# Side-chain changes in a nanobody against a MarR family regulator

The surface covered by the nanobody lay mainly along one helix of the target, a DNA-binding MarR family transcriptional regulator from Acidobacteriaceae. It combined small and aliphatic residues with polar side chains, and extended to exposed backbone on another helix.

Target sequence: MATAKKQRAAVVATEKLVELAEFRYRLRRFLSFSETASEAVGISAQQYQLLQVVAAVPAGQESSITYIAERMMVRHNSAVELVDRAEKAALVRRVADESDHRRSLVEITGRGAELLSQLVAQHLIEVEAEGPELVRTLQRLISARAATTRKGGER

Starting nanobody sequence: EVQLVESGGGLVQPGGSLRLSCAASGFSRIVLLQAWYRQAPGKGRELVAGILLNGQLAYADSVKGRFTISRDNAKNTLYLQMNSLRPEDTAVYYCAAQWPSSSDDKGGNPYWGQGTLVTVSS

The predicted pose of the binder on its target:
Amino acid sequence: MATAKKQRAAVVATEKLVELAEFRYRLRRFLSFSETASEAVGISAQQYQLLQVVAAVPAGQESSITYIAERMMVRHNSAVELVDRAEKAALVRRVADESDHRRSLVEITGRGAELLSQLVAQHLIEVEAEGPELVRTLQRLISARAATTRKGGER
Amino acid sequence: EVQLVESGGGLVQPGGSLRLSCAASGFSRIVLLQAWYRQAPGKGRELVAGILLNGQLAYADSVKGRFTISRDNAKNTLYLQMNSLRPEDTAVYYCAAQWPSSSDDKGGNPYWGQGTLVTVSS
């Protein structure tokens, strides 16, 4: 049979499970919003993610297919297909890489920039509305004020 | 309070040049997109050129190589240099700015200037 200490640890572990489930739910709500918002402007969520990756390339780096594949966590051939579809949708265009003629770089188009900026604005509204509870949920998971984690930290 | 005021429109011959200006006031320090749009008679507005938050430039295919967008941050002014103008460039040109929105703003709609007319004809 469990001791009072063992029962208290089990209650804290259950509370952490509930908090982790809530955090995952809050993340999924945000991703579902992102899918719905993207579709409402006529592009897929993957096309929105591609636009973000291309537009957010850091200074000193180039928006190559390899870079895109890395940032989107997909295989190289999947990134090629995604860029092909986005180019057909007039969201991006391939341009020659002057430093390495064996590859193309990807740049955002005027249409791509318009849609990206519209979606970023909508996402920032959603973050303002729903972000505080997501932050609180994450903070409860990390901070163990009255939990075994505070006592465990002393171990 | 955001205000956008365009200037520099006018009548110009084909092959000519014009420089549009957009004086901005009341800006927050964060603007997602500063852009020029145009609207020809009977058509919808289309983005002509834009500057993204990170300084990346974007152009419509129809104007790339002929038009150049730029920004003077000290003057809070957006420019559009239009070279090799064609009759199909005739439109009202609008300055626009896309902000991150507060919860009171519906859908993050851009702020618009009143427009400046560009007419390209003989």

Residues were numbered sequentially along each chain, without an antibody numbering scheme. At the start, binder L32 and L33 in CDR1 and Q98, P100 and S101 in CDR3 lay along the target helix between S117 and I125. In the binder's framework, Y37 hydrogen-bonded to target E114 and D61 formed a salt bridge with target R93. All structures and binding outcomes were computed, and none was measured experimentally.

## 1. A58->V and S101->G

The variant carrying A58->V and S101->G was predicted to bind far more strongly than the starting design and became the running best. In CDR2, A58 had only grazed target I108, T109, G110 and A113, whereas valine packed against the last three. G101 kept little of the serine's contact with target I125, and binder L47 lost its packing on target E114. The branched valine plausibly filled space that alanine left open, although neither change was tested alone.

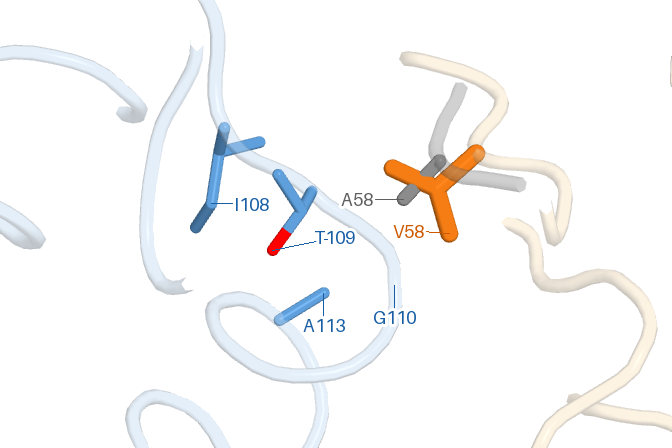
A58->V beside target I108, T109, G110 and A113, with the old side chain gray, the new one orange and target residues blue. Throughout, dashed lines are the polar contacts of just the one model drawn; the text counts only contacts that most of the models share.

## 2. R29->I and P100->M

R29->I with P100->M was likely a setback and was not kept. Neither residue at position 29 touched the target consistently. Methionine rested on target L124 as proline had, but the backbone hydrogen bond from binder G107 to target Q122 disappeared. Removing proline's constraining ring may have loosened CDR3.

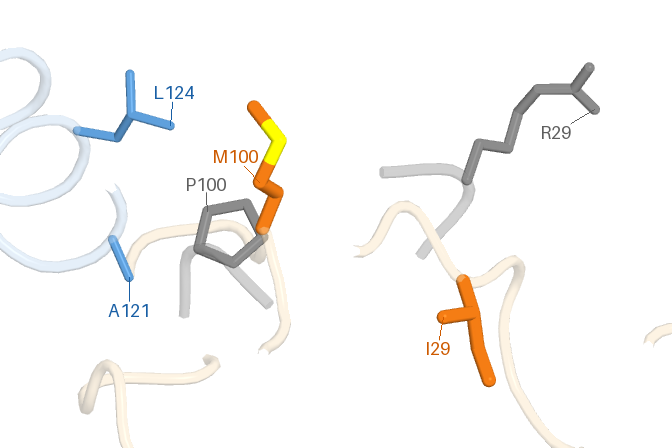
P100->M and R29->I, shown with target A121 and L124.

## 3. L52->F

Once L52->F was made, the binder was expected to grip the target far more loosely than the running best, so leucine stayed. L52 in CDR2 had sat against target A113, and with phenylalanine the binder could not be placed reliably. The rigid aromatic ring may have been too bulky there.

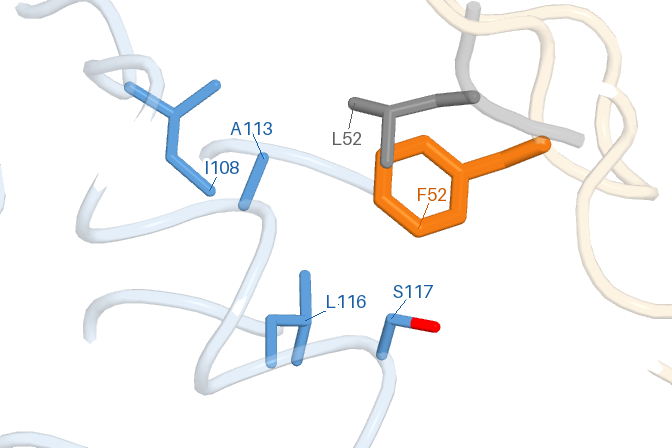
L52->F with target I108, A113, L116 and S117.

## 4. L52->F and W99->N

Relative to the running best, L52->F with W99->N lowered predicted affinity, and both were dropped. This time F52 settled against target I108 as well as A113, while position 99 only brushed target A121 before and after. The contacts did not explain why adding W99->N softened the loss seen with phenylalanine alone.

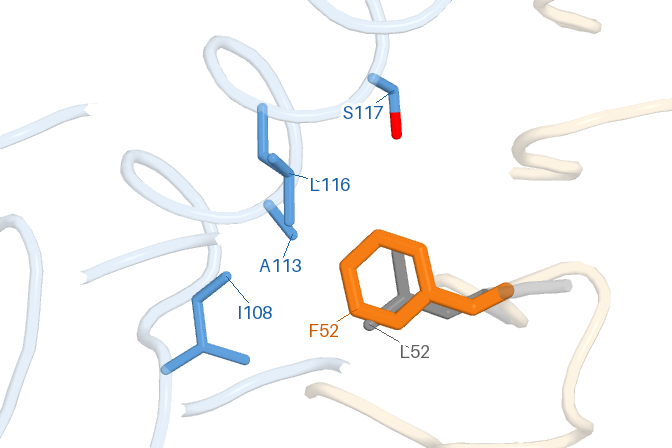
L52->F in this design, with target I108, A113, L116 and S117.

## 5. Q98->Y

Here Q98->Y raised modelled binding and was carried forward. Glutamine had lain against target S117 and A121, whereas tyrosine covered S117 and Q118. Elsewhere, binder R29 gained a salt bridge with target E128, binder Q56 a hydrogen bond to the backbone of target A55, and binder G107 a backbone hydrogen bond to target Q118. Tyrosine's broad ring and polar tip may have suited this polar stretch and reseated the surrounding loops.

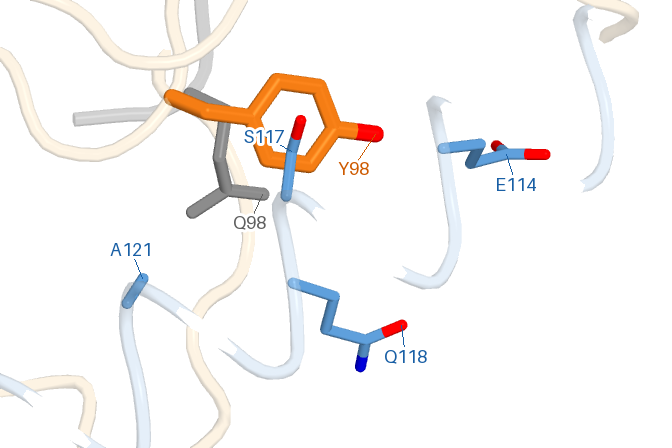
Q98->Y with target E114, S117, Q118 and A121.

## 6. P100->M

Computed binding of the P100->M variant was weaker than that of the running best, and proline was retained. P100 had no persistent target contact in the running best. Methionine reached target L124 and binder V58 gained target I108, but binder G107 lost its backbone hydrogen bond to target Q118. As in design 2, proline's influence on loop shape seemed to matter more than a longer hydrophobic side chain.

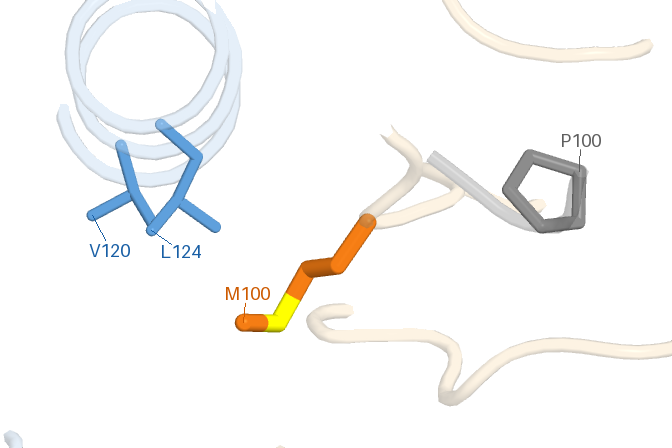
P100->M with target V120 and L124, the old binder superposed on the new pose.

## 7. L52->F

L52->F, now made alongside Y98, was likely a large setback and was discarded. Leucine had again contacted target A113, and its replacement left no dependable model of the complex. This was consistent with limited room at that position.

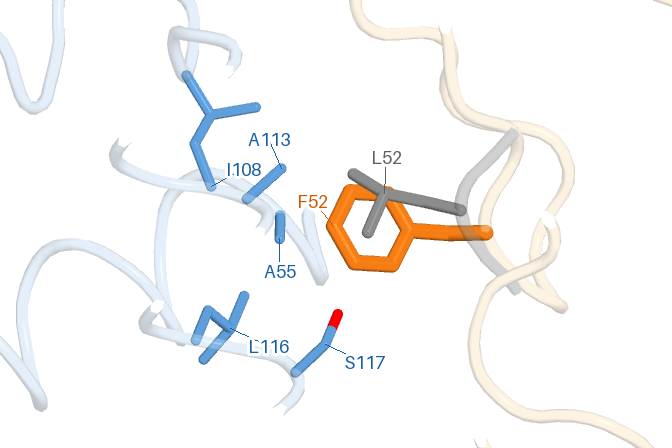
L52->F with target A55, I108, A113, L116 and S117.

## 8. L32->H and Y98->F

With L32->H and Y98->F, the binder was predicted to hold the target much more loosely than the running best, which stood. L32 had rested on target V120 and A121, and Y98 on target S117 and Q118, but the variant's placement was uncertain. A polar histidine facing aliphatic residues, the missing tyrosine hydroxyl, or both could have been responsible.

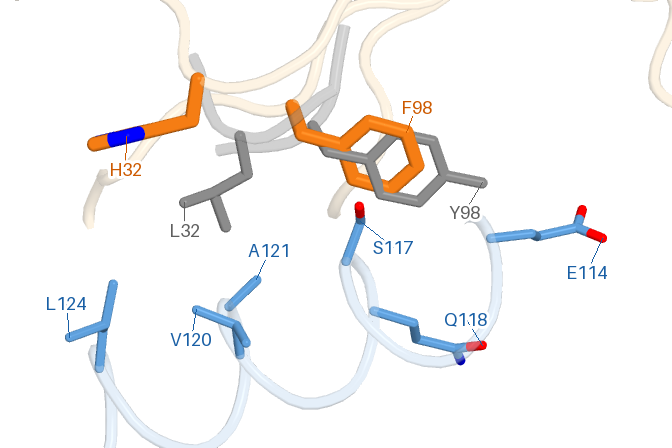
L32->H and Y98->F laid onto the earlier design's pose, with target E114, S117, Q118, V120, A121 and L124.

## 9. L33->N and Y98->L

Against the running best, L33->N with Y98->L sharply lowered computed affinity, and neither was adopted. Both original residues had touched target S117, with Y98 also reaching Q118. No trustworthy pose emerged for the variant. Asparagine removed nonpolar surface and leucine removed an aromatic ring, so either might have weakened packing on the helix.

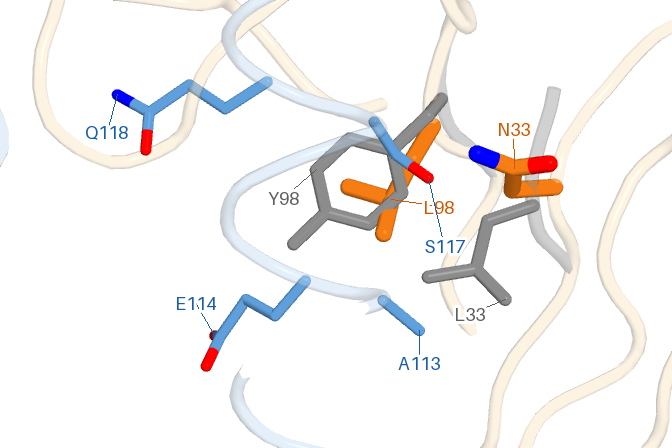
Y98->L and L33->N laid onto the earlier design's pose, with target A113, E114, S117 and Q118.

## 10. L32->Y and L52->F

Here L32->Y with L52->F greatly reduced predicted binding, leaving the running best unchanged. The leucines had covered target V120, A121 and A113, and the doubly aromatic variant could not be positioned with confidence. L52->F alone had already produced such a result, so the effect of Y32 remained unknown.

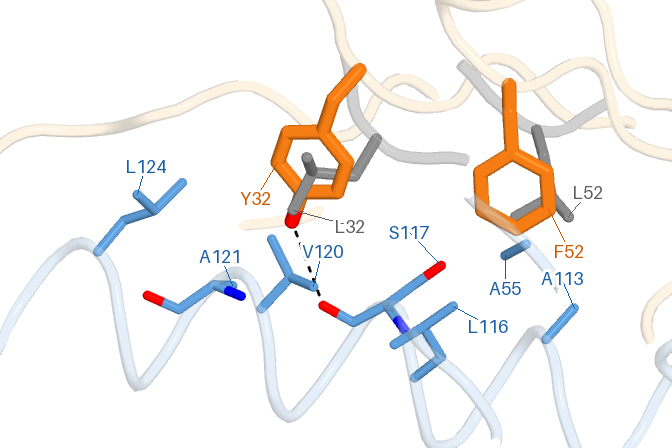
L32->Y and L52->F with target A55, A113, L116, S117, V120, A121 and L124.

## 11. N54->S and G107->S

The variant with N54->S and G107->S had stronger modelled binding than the running best and replaced it. S54 preserved the hydrogen bond to the backbone of target A55, and S107 preserved the backbone hydrogen bonds to target Q118 and Q122. The gains lay elsewhere in CDR2: L52 and V58 reached target I108, and Q56 bonded to the backbone of target V54. The shorter residue at position 54 may have let this loop settle closer, though the changes were not separated.

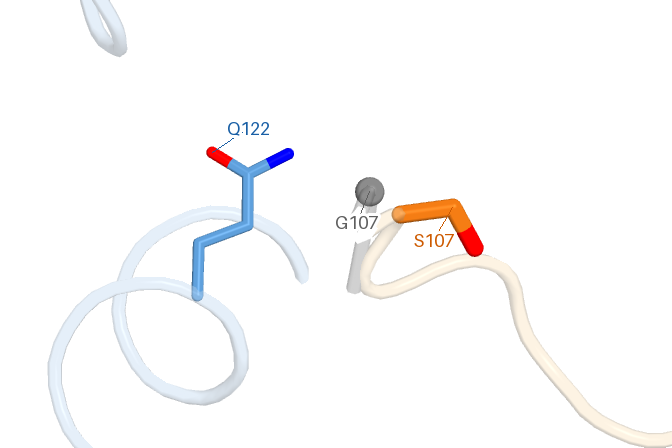
G107->S with target Q122.

## 12. S103->G

S103->G was likely neutral and was not carried forward. Neither serine nor glycine at this CDR3 position made lasting contact with the target, which probably accounted for the similar prediction.

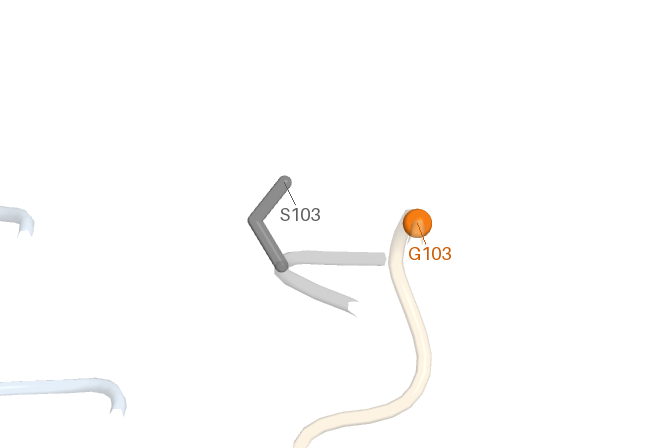
S103->G, with the old binder superposed on the new pose and no target residue near enough to draw.

## 13. L32->M and L33->W

After L32->M and L33->W, the expected grip was far looser than that of the running best, and both leucines were kept. M32 still met target S117 and V120 but lost A121, while W33 held target A113 but lost S117. Binder L47 also parted from target E114, and binder V58 from target I108 and G110. The large indole may have propped the binder away from the helix, although methionine could have contributed.

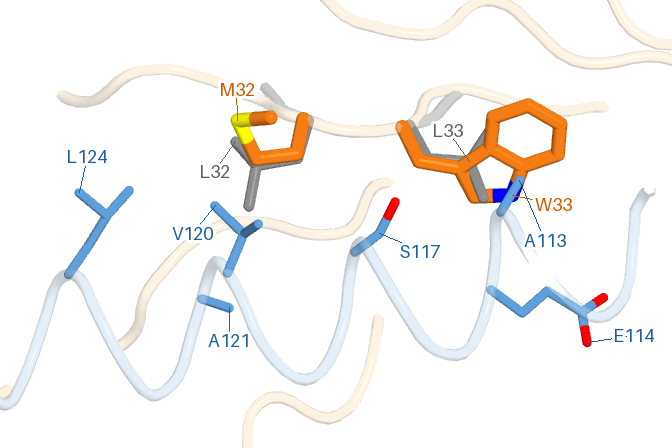
L32->M and L33->W with target A113, E114, S117, V120, A121 and L124.

## 14. R29->N

With the running best as the baseline, R29->N left predicted affinity about level, and arginine remained. Asparagine made no stable contact in place of the salt bridge to target E128, and binder P100 lost its packing on target I125. The salt bridge apparently added little, as is common for charge pairs exposed to water.

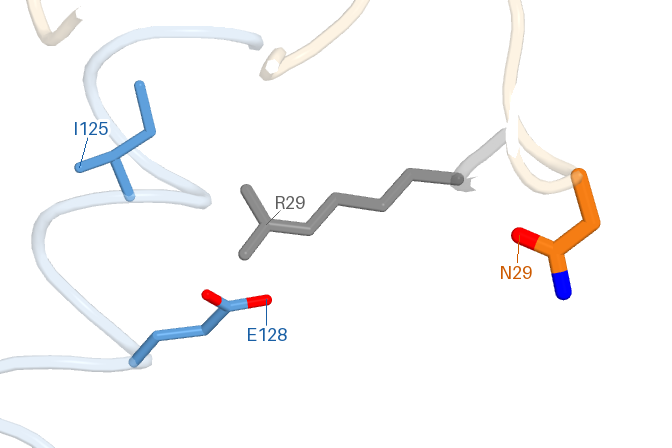
R29->N with target I125 and E128.

## 15. Q56->K and P100->F

Here Q56->K with P100->F lowered computed binding by a wide margin and was set aside. Lysine stayed against target A55 but lost glutamine's hydrogen bonds to the backbone of target V54 and A55. F100 kept target L124 and I125 while exchanging A121 for E128, and binder L47 gained target G110. The lost hydrogen bonds, the loss of proline's rigidity, or both may have outweighed the new contacts.

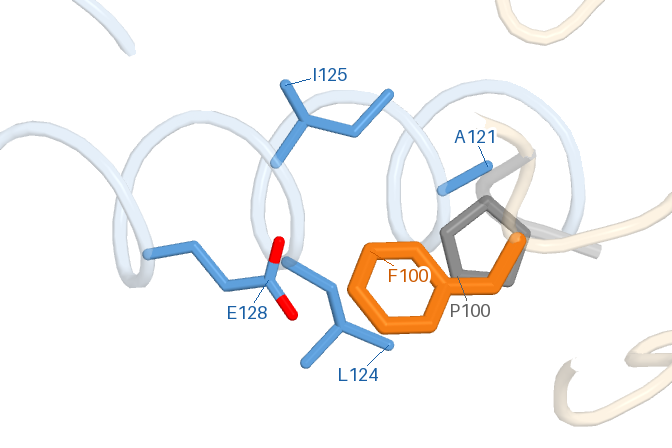
P100->F with target A121, L124, I125 and E128.

## The resulting nanobody

Design 11 was the best overall and was predicted to bind far more strongly than the start. It carried N54->S, A58->V, Q98->Y, S101->G and G107->S.

Final sequence: EVQLVESGGGLVQPGGSLRLSCAASGFSRIVLLQAWYRQAPGKGRELVAGILLSGQLVYADSVKGRFTISRDNAKNTLYLQMNSLRPEDTAVYYCAAYWPGSSDDKSGNPYWGQGTLVTVSS

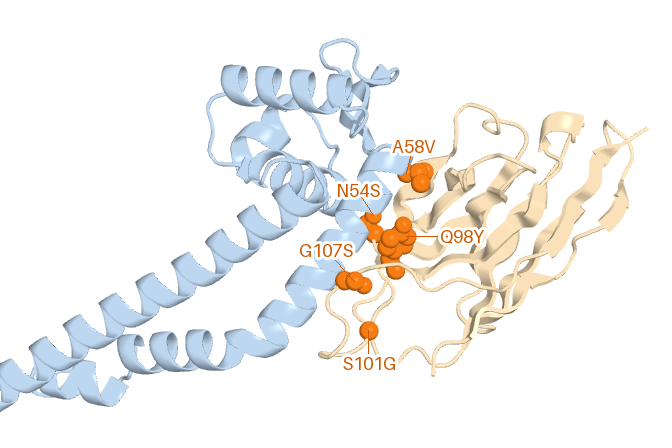
The final complex, with the target pale blue, the binder pale orange and side chains that differ from the start as orange spheres.

## What the predictions favored

The predictions favored medium-sized aliphatic side chains against the target surface from I108 to A121: leucine at binder positions 32, 33 and 52, and valine at 58. They preferred tyrosine to glutamine at 98, facing target S117 and Q118, and proline to methionine at 100, near target L124. Single changes supported the preferences at 52, 98 and 100, while the others rested on paired changes.

Polar contacts surrounded this core in the best model. Neutral binder residues S54 and Q56 bonded to target backbone around A55, and binder S107 made backbone hydrogen bonds to target Q118 and Q122. Framework Y37 and D61, which were never varied, still paired with target E114 and R93.

Binder positions 29 and 103 tolerated asparagine and glycine, respectively. The predictions disfavored phenylalanine at 52, every tested replacement of P100, and the paired changes that put polar or bulkier residues at 32 or 33, or lysine at 56.